# A minibinder for a Hypericibacter phasin domain-containing protein

The target is a phasin domain-containing protein from Hypericibacter.

Target sequence: MAQLTDPILPDLEKALKRHGSDVAELGRVAQRVTEMVSEAGLSALDACLALAETGTPALAASKRIADDLTTRAATIEREVGRAILTAKPV

Starting binder sequence: MSRRERLERAARGIRRILRLLRRAARFAEELYEAYEGSDDPRGRRIRELAREMIESLEEAIPPLEDILEEVEEEIRR

The predicted pose of the binder on its target:
């Protein structure tokens, strides 16, 4: 039977606090990353507008990149959100 | 706005995109490094997610570099 001063209890409490901090740090970094990728996507749309009516073959590739950046931001947000939900304690 | 001015504005925008993606990759790299020595399953999971973020961000860079080169060539004509 475990004693009240069992050293395992303080280690478990520390691990639970670290768990919460780890999830928060992952969420913070993922939020910053998706914000920067979304901003990059808006810059890609601006580049598409600037290239419009220039006749450049670069326009089609620029439109594809704008869509790709939007997709990458959404994928990162979804995968991290899934990981955070599965990491929560019971 | 002239054709040349439109191309130059687009090149500046593409350079901004590249700076943002590289900066975002560095944030993900810092997260990876913070968990590099973690042995617990949660720390390993966070490190894996950071690696996947880095790879996704870095995969977007070469196509953008190609587009920038095409635009810069047109400016030089």
């Amino acid at each position: 039977m475990a004693q009240l001063t069992d050293p395992i209890l303080p280690d478990l409490e520390k691990a639970l606090k670290r768990h919460g901090s780890d999830v928060a740090e992952l969420g913070r970094v993922a939020q910053r990353v998706t914000e920067m990728v979304s901003e990059a996507g808006l810059s890609a749309l601006d580049a598409c507008l600037a290239l419009a009516e220039t006749g450049t073959p670069a326009l089609a590739a620029s439109k594809r990149i704008a869509d790709d950046l939007t997709t990458r931001a959404a994928t990162i947000e979804r995968e991290v959100g899934r990981a955070i939900l599965t990491a929560k304690p019971v | 706005m002239s054709r040349r001015e439109r191309l130059e504005r687009a090149a500046r925008g593409i350079r901004r995109i590249l700076r943002l993606l590289r900066r975002a990759a560095r944030f993900a790299e810092e997260l990876y490094e913070a968990y590099e020595g973690s042995d617990d399953p949660r720390g390993r999971r966070i490190r894996e997610l950071a690696r996947e973020m880095i790879e996704s961000l870095e995969e977007a860079i070469p196509p953008l570099e190609d587009i920038l080169e095409e635009v810069e060539e047109e400016i030089r004509r």

All structures and binding effects here are computed predictions, not experimental measurements.

## Helix 2 and neighbouring sites on helix 1

Is any binding penalty predicted for the binder mutant I46L/E59I?

Yes, a large one. Residue 46 shifts from target D22 to target L26, and I59 cannot keep the salt bridge that E59 makes with target R72. Losing that charge pair is a plausible cause, though neither mutation is tested alone.

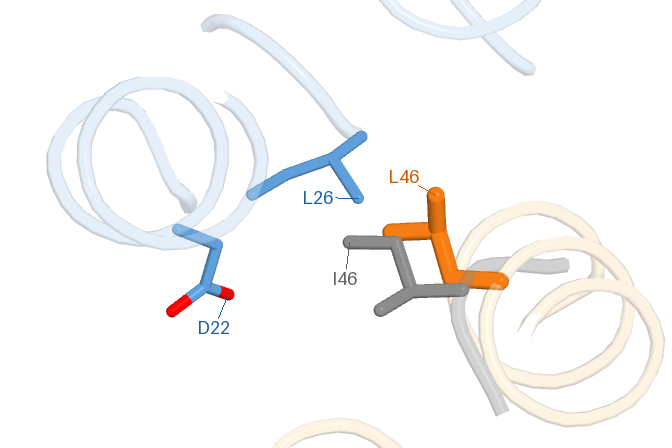
I46L beside target D22 and L26, with the old side chain gray, the new one orange and target residues blue. The close-ups each come from a single predicted structure, whose polar contacts are dashed; a bond that most other predictions lack is treated as absent in the text.

Does R45F/L64M hurt predicted binding?

No, it is essentially unchanged. F45 rests against target A83, which the arginine only grazes, and M64 takes over the leucine's contact with target I65. Neither mutation is kept.

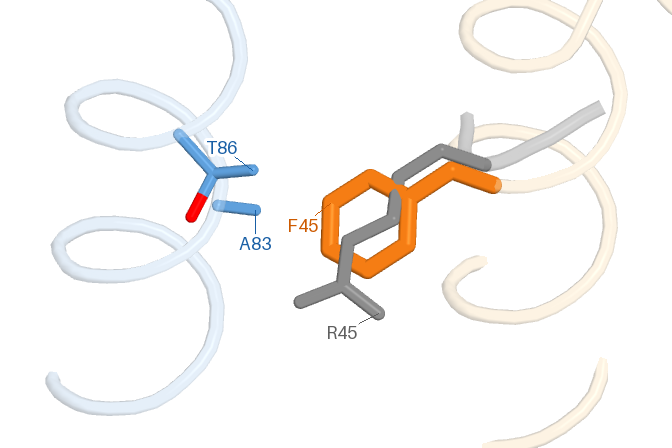
R45F beside target A83 and T86.

Does R23P/E70K bring a gain in predicted affinity?

No, it reduces it sharply, and the mutant cannot be placed reliably on the target. In the starting design, R23 lies against target M36, while E70 hardly reaches target A58. Proline lacks the backbone NH needed for helical hydrogen bonding, so it may disrupt helix 1.

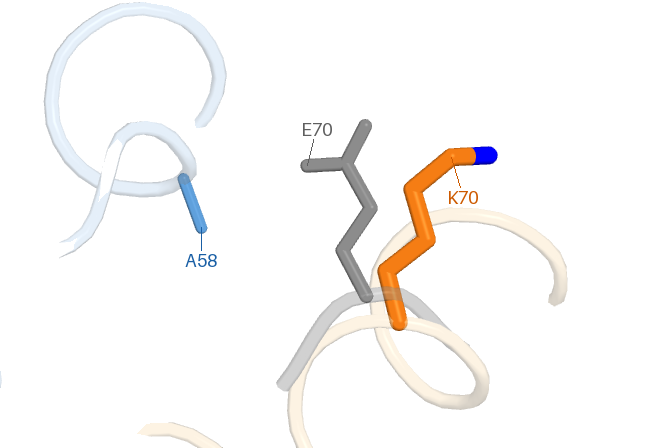
E70K near target A58, overlaid on the earlier design's pose.

Does R3N/I17Y/E70M carry a modelled binding penalty?

Yes, a heavy one, again with no dependable complex. R3 originally hydrogen-bonds to the backbone of target T54, E70 skims target A58, and I17 fits against target A40, S43 and A44. Such small residues let helices approach closely, so a tyrosine may be too bulky there.

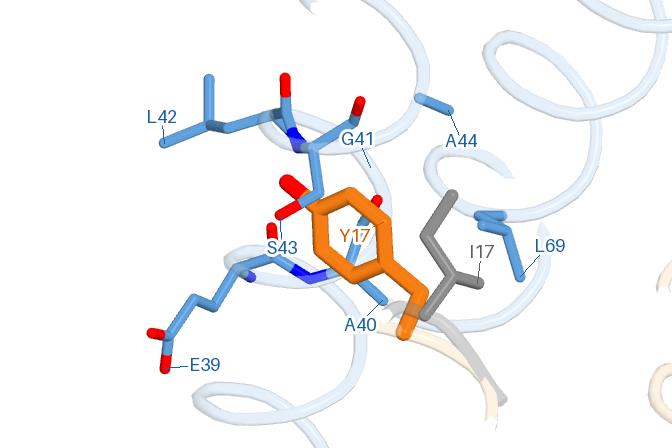
I17Y near target A40, S43, A44 and L69, overlaid on the earlier pose.

Is A34N/E70M expected to hurt binding?

No, it helps in the prediction, and this mutant becomes the best design so far. M70 lies against target P57 and A58, a nonpolar patch that should suit methionine better than glutamate. N34 adds a faint touch on target E25, so the credit may be shared. With E70M tolerated here, suspicion for the previous loss falls on R3N or I17Y.

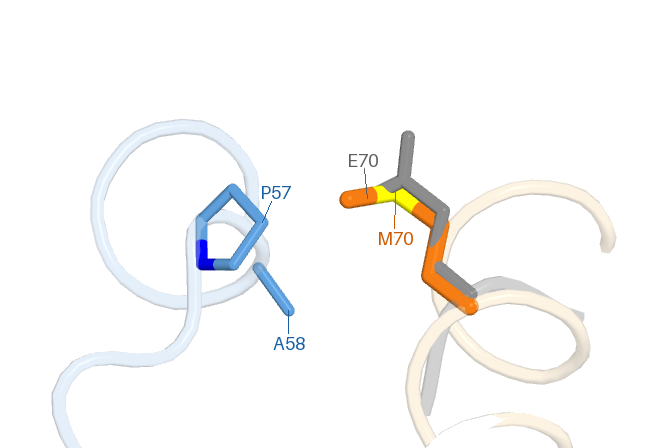
E70M beside target P57 and A58.

Does I46V/A60G raise computed affinity?

No, it lowers it greatly. I46 contacts target D22, whereas the shorter valine only brushes target L26, and G60 loses the alanine's contact with target R72. Both mutations remove packing surface, and glycine may also loosen helix 2.

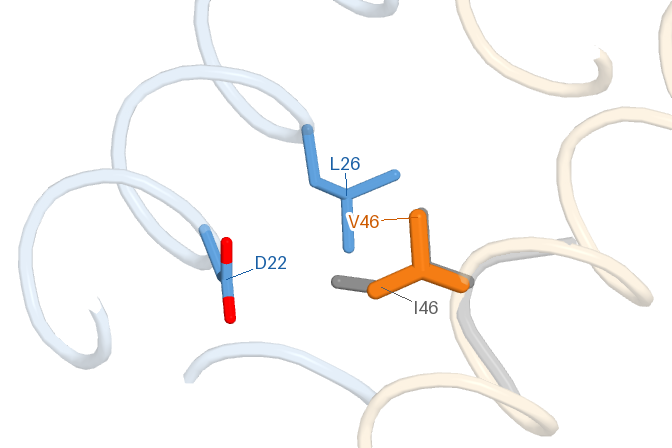
I46V beside target D22 and L26.

## Along the face of helix 1

Is there a predicted binding cost to L20W/L21F?

Yes, a severe one, with no trustworthy bound arrangement. In the best design so far, L20 sits against target M36, E39 and A40, and L21 reaches target L69. The replacements are still hydrophobic, which suggests that their size or shape is the problem.

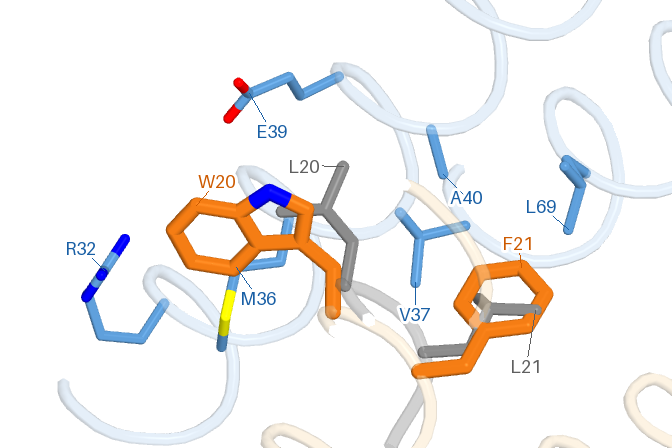
L20W/L21F near target M36, E39, A40 and L69, overlaid on the earlier pose.

Does R6M/L31H/Y35Q weaken modelled binding?

Yes, greatly, and the binder's placement becomes uncertain. Beforehand, R6 hydrogen-bonds to the backbone of target L49 and A50, L31 contacts target E25 and V29, and Y35 hydrogen-bonds to target D22. Disturbing both ends of helix 1 at once may be too much.

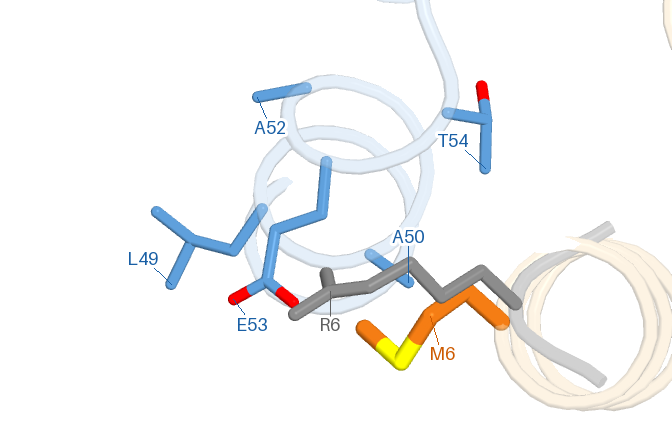
R6M beside target L49, A50 and T54.

Is R6A/R9E/R42T predicted to be a gain-of-affinity mutant?

No, computed affinity is about the same, and the mutations are not kept. A6 gives up the hydrogen bonds to the target backbone, E9 loses a salt bridge with target D46, and T42 loses one with target D22 while still bonding to target H19. These arginines appear dispensable, although removing R42's repulsion with target R18 may offset some loss.

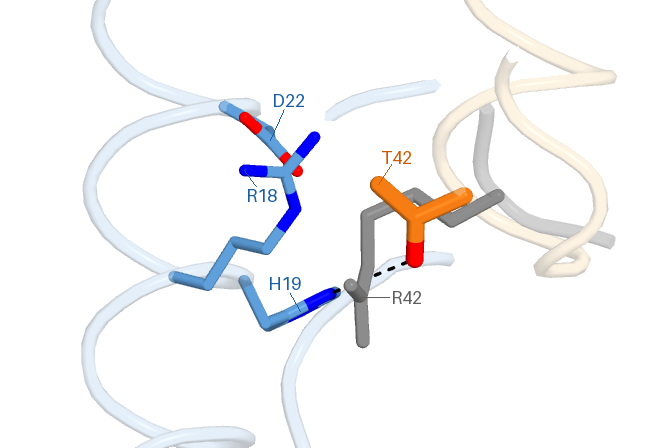
R42T beside target R18, H19 and D22.

Any predicted binding penalty from R3Y/F27Y?

Yes, there is a penalty. Y27 keeps the phenylalanine's contacts with target R32 and M36. Y3 loses the arginine's hydrogen bond to target T54 and spreads onto target T56, while binder E74 loses its hold on that threonine. The tyrosine may displace E74, though a cost at position 27 is also possible.

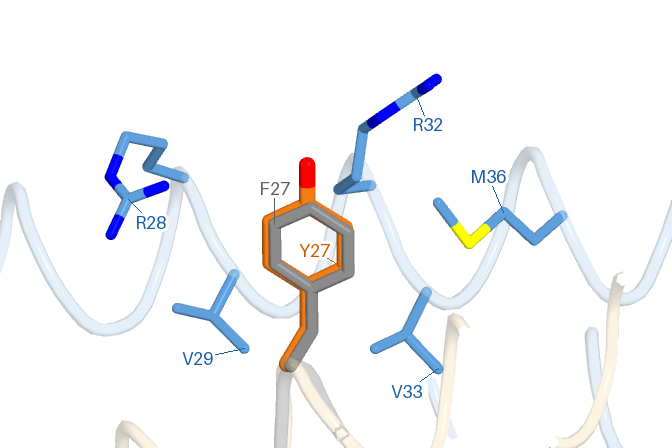
F27Y beside target V29, R32 and M36.

Does A24F/F27W/A28I hurt computed binding?

Yes, badly, and no convincing complex emerges. Before the change, A24 nestles against target V33 and M36, F27 covers target R32 and M36, and A28 grazes target V29 and V33. Enlarging all three probably overfills this closely fitted stretch.

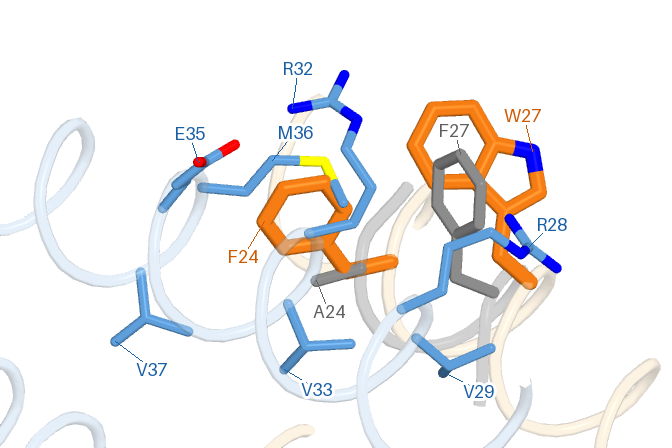
A24F/F27W near target R32, V33 and M36, overlaid on the earlier pose.

## The helical core, the loop and the tip of helix 2

Does R16H/E74T improve predicted affinity?

No, it falls steeply, and the binding mode is left unclear. In the best design so far, R16 only skims target S43, while E74 lies against target T56 and hydrogen-bonds to it. Threonine may be too short to do the same, but these contacts do not fully explain so large a loss.

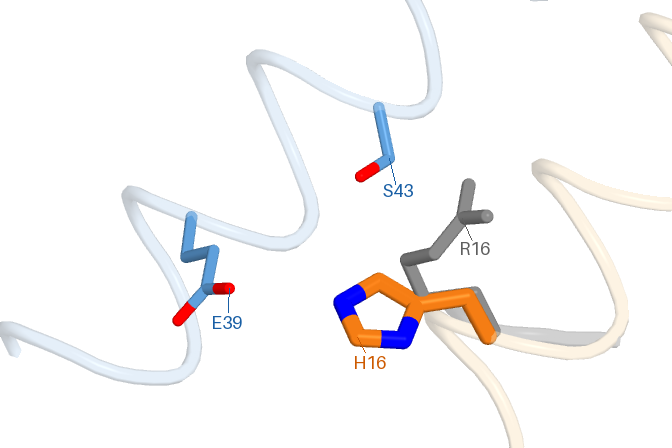
R16H near target E39 and S43, overlaid on the earlier pose.

Does A28Q/E74D come at a cost to modelled binding?

Yes, a large one. Q28 presses against target V33, while binder A24 and M53 both lose contact with that valine, suggesting that a polar side chain intrudes on a hydrophobic cluster. The shorter D74 keeps the hydrogen bond to target T56 but loses the packing.

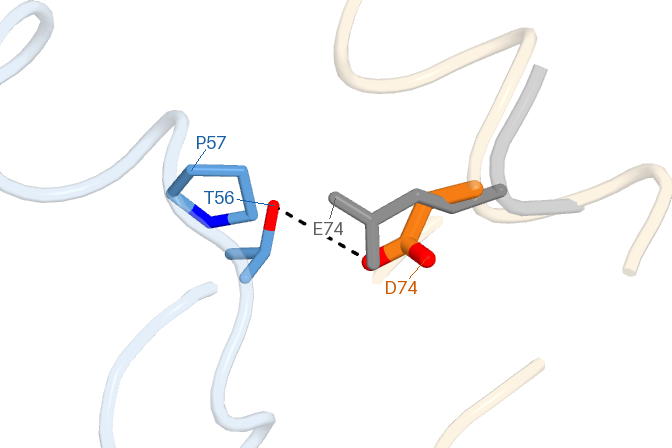
E74D beside target T56 and P57.

Is G13A/I17A/R45K predicted to harm binding?

No, modelled binding improves, and all three mutations join the best design so far. Where glycine only brushes target S43, A13 meets target D46 and A47. A17 keeps just the contact with target A40, and K45 scarcely reaches target A83. Nearby, binder I14 gains target A47, and binder L21 gains target V37 and A40. Filling one gap and trimming one bump may seat helix 1 more evenly, though no mutation is isolated.

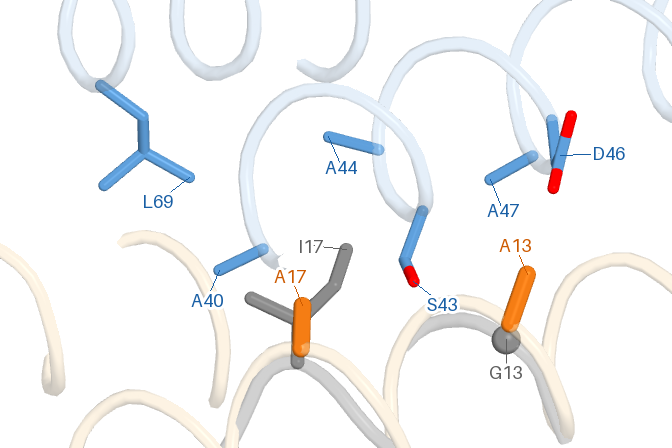
G13A/I17A beside target A40, S43, D46 and A47.

Does L31E/D40Y/M53G increase expected affinity?

No, it reduces it markedly. G53 loses the methionine's contacts with target V33 and I76, Y40 loses the loop's salt bridge to target R18, and E31 puts a charge against nonpolar target V29. Binder L20 and A24 also lose contacts, suggesting a loosened core.

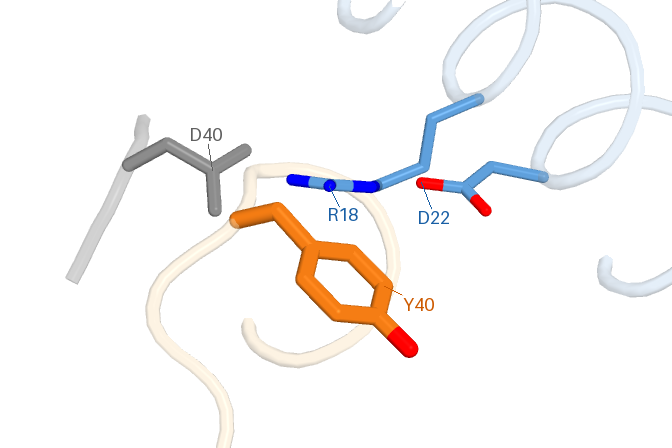
D40Y near target R18 and D22.

Is a binding penalty computed for R6F/E74M?

Yes, predicted binding is weaker. F6 contacts target A50 and E53 instead of target T54. M74 stays against target T56 without the glutamate's hydrogen bond, and binder M70 slips off target P57. A looser tip of helix 2 is one plausible explanation.

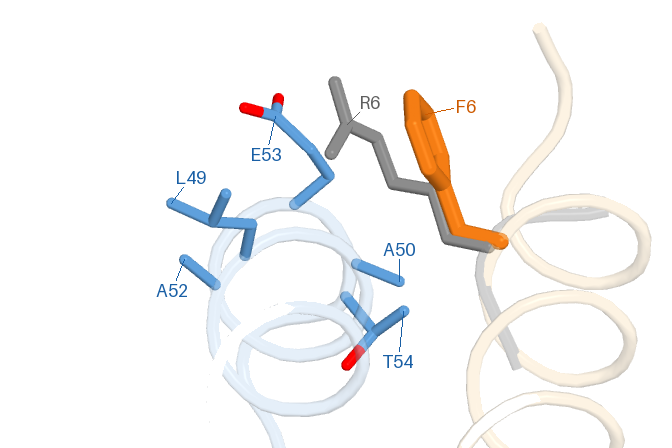
R6F beside target A50, E53 and T54.

## Around target D22, A50 and R72

Does Y35R/S56Q hurt predicted binding?

No, it is essentially unchanged, and the mutant is set aside. R35 replaces a hydrogen bond to target D22 with salt bridges to target D22 and E25. Q56 keeps the hydrogen bonds to target R72 and reaches target I76, while binder I46 and A60 lose contacts. Gains and losses may cancel.

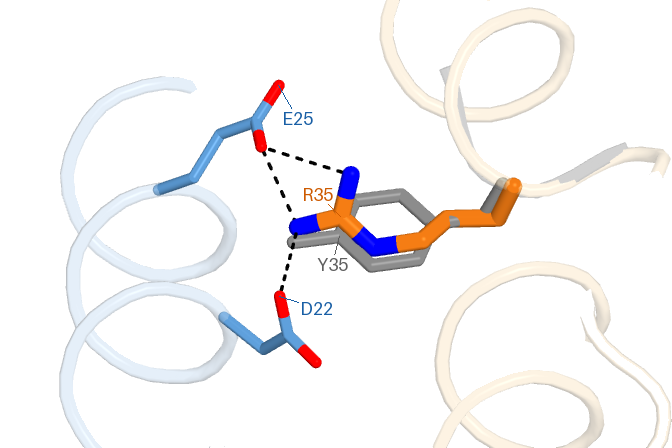
Y35R beside target D22 and E25.

Does A10E/Y35L/A60V give a modelled gain in affinity?

No, it gives a large loss, with no reliable placement. A10 normally fits against target A47 and L51, a nonpolar spot likely to suit glutamate poorly. L35 cannot make the tyrosine's hydrogen bond to target D22, and V60 adds branching where alanine meets target R72. Any of these could contribute.

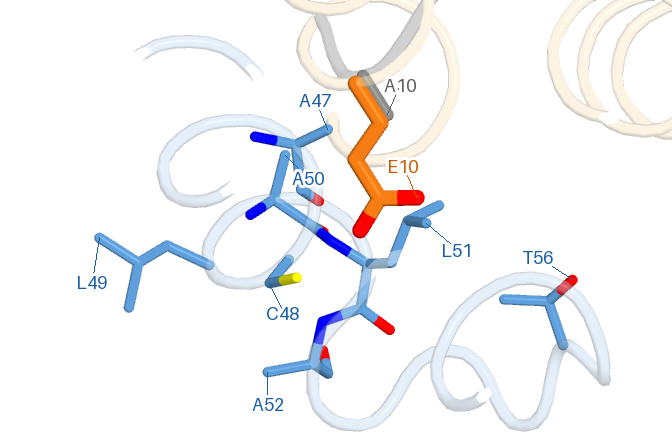
A10E near target A47 and L51, overlaid on the earlier pose.

Any computed binding penalty from R9A/P63R?

None, and no bonus either, so neither mutation is kept. A9 retains little of the arginine's contact with target A50. R63 touches target I65 as the proline does and adds a salt bridge to target D68, but repulsion from nearby target R72 may cancel the benefit.

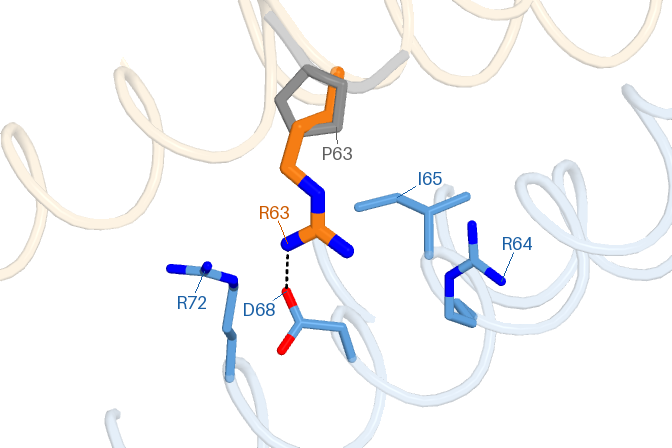
P63R beside target I65, D68 and R72.

## The whole interface

The best design overall carries G13A/I17A/A34N/R45K/E70M. It is predicted to bind far better than the starting design, and its interface is modelled with confidence.

Final binder sequence: MSRRERLERAARAIRRALRLLRRAARFAEELYENYEGSDDPRGRKIRELAREMIESLEEAIPPLEDILEMVEEEIRR

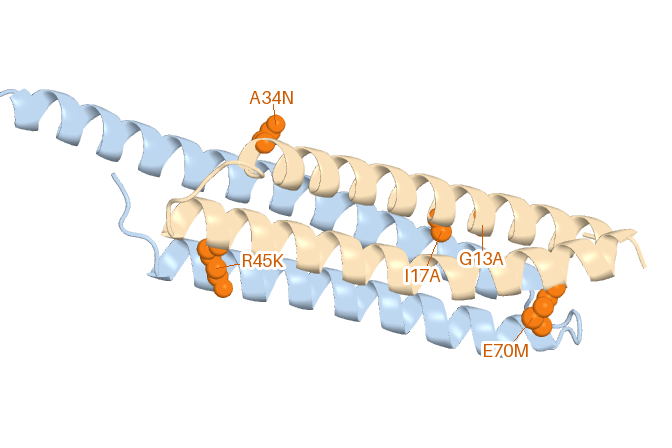
The final complex, with the target pale blue, the binder pale orange and side chains that differ from the start as orange spheres.

What does this target want from a binder?

Because the mutations come in groups, preferences at single positions are inferences. The predictions favor a low, even helix 1 surface, with alanines at binder positions 10, 13 and 17 facing the stretch around target A40 and A47. They also favor a hydrophobic core of binder L20, L21, A24, F27, L31 and M53 against target V29, V33, M36, L69 and I76, with alanine retained at binder positions 28 and 60.

On helix 2, the predictions favor I46 against target L26, methionine at 70 against target P57 and A58, and glutamates at 59 and 74 to pair with target R72 and T56, respectively. Binder positions 9, 42, 45, 56, 63 and 64 appear more forgiving, and the mutants that add salt bridges at 35 or 63 bring no net predicted gain.

The predictions argue against bulky side chains in the closely fitted core, charges facing nonpolar patches, proline in the middle of helix 1, and glycine in place of a side chain that supports the interface.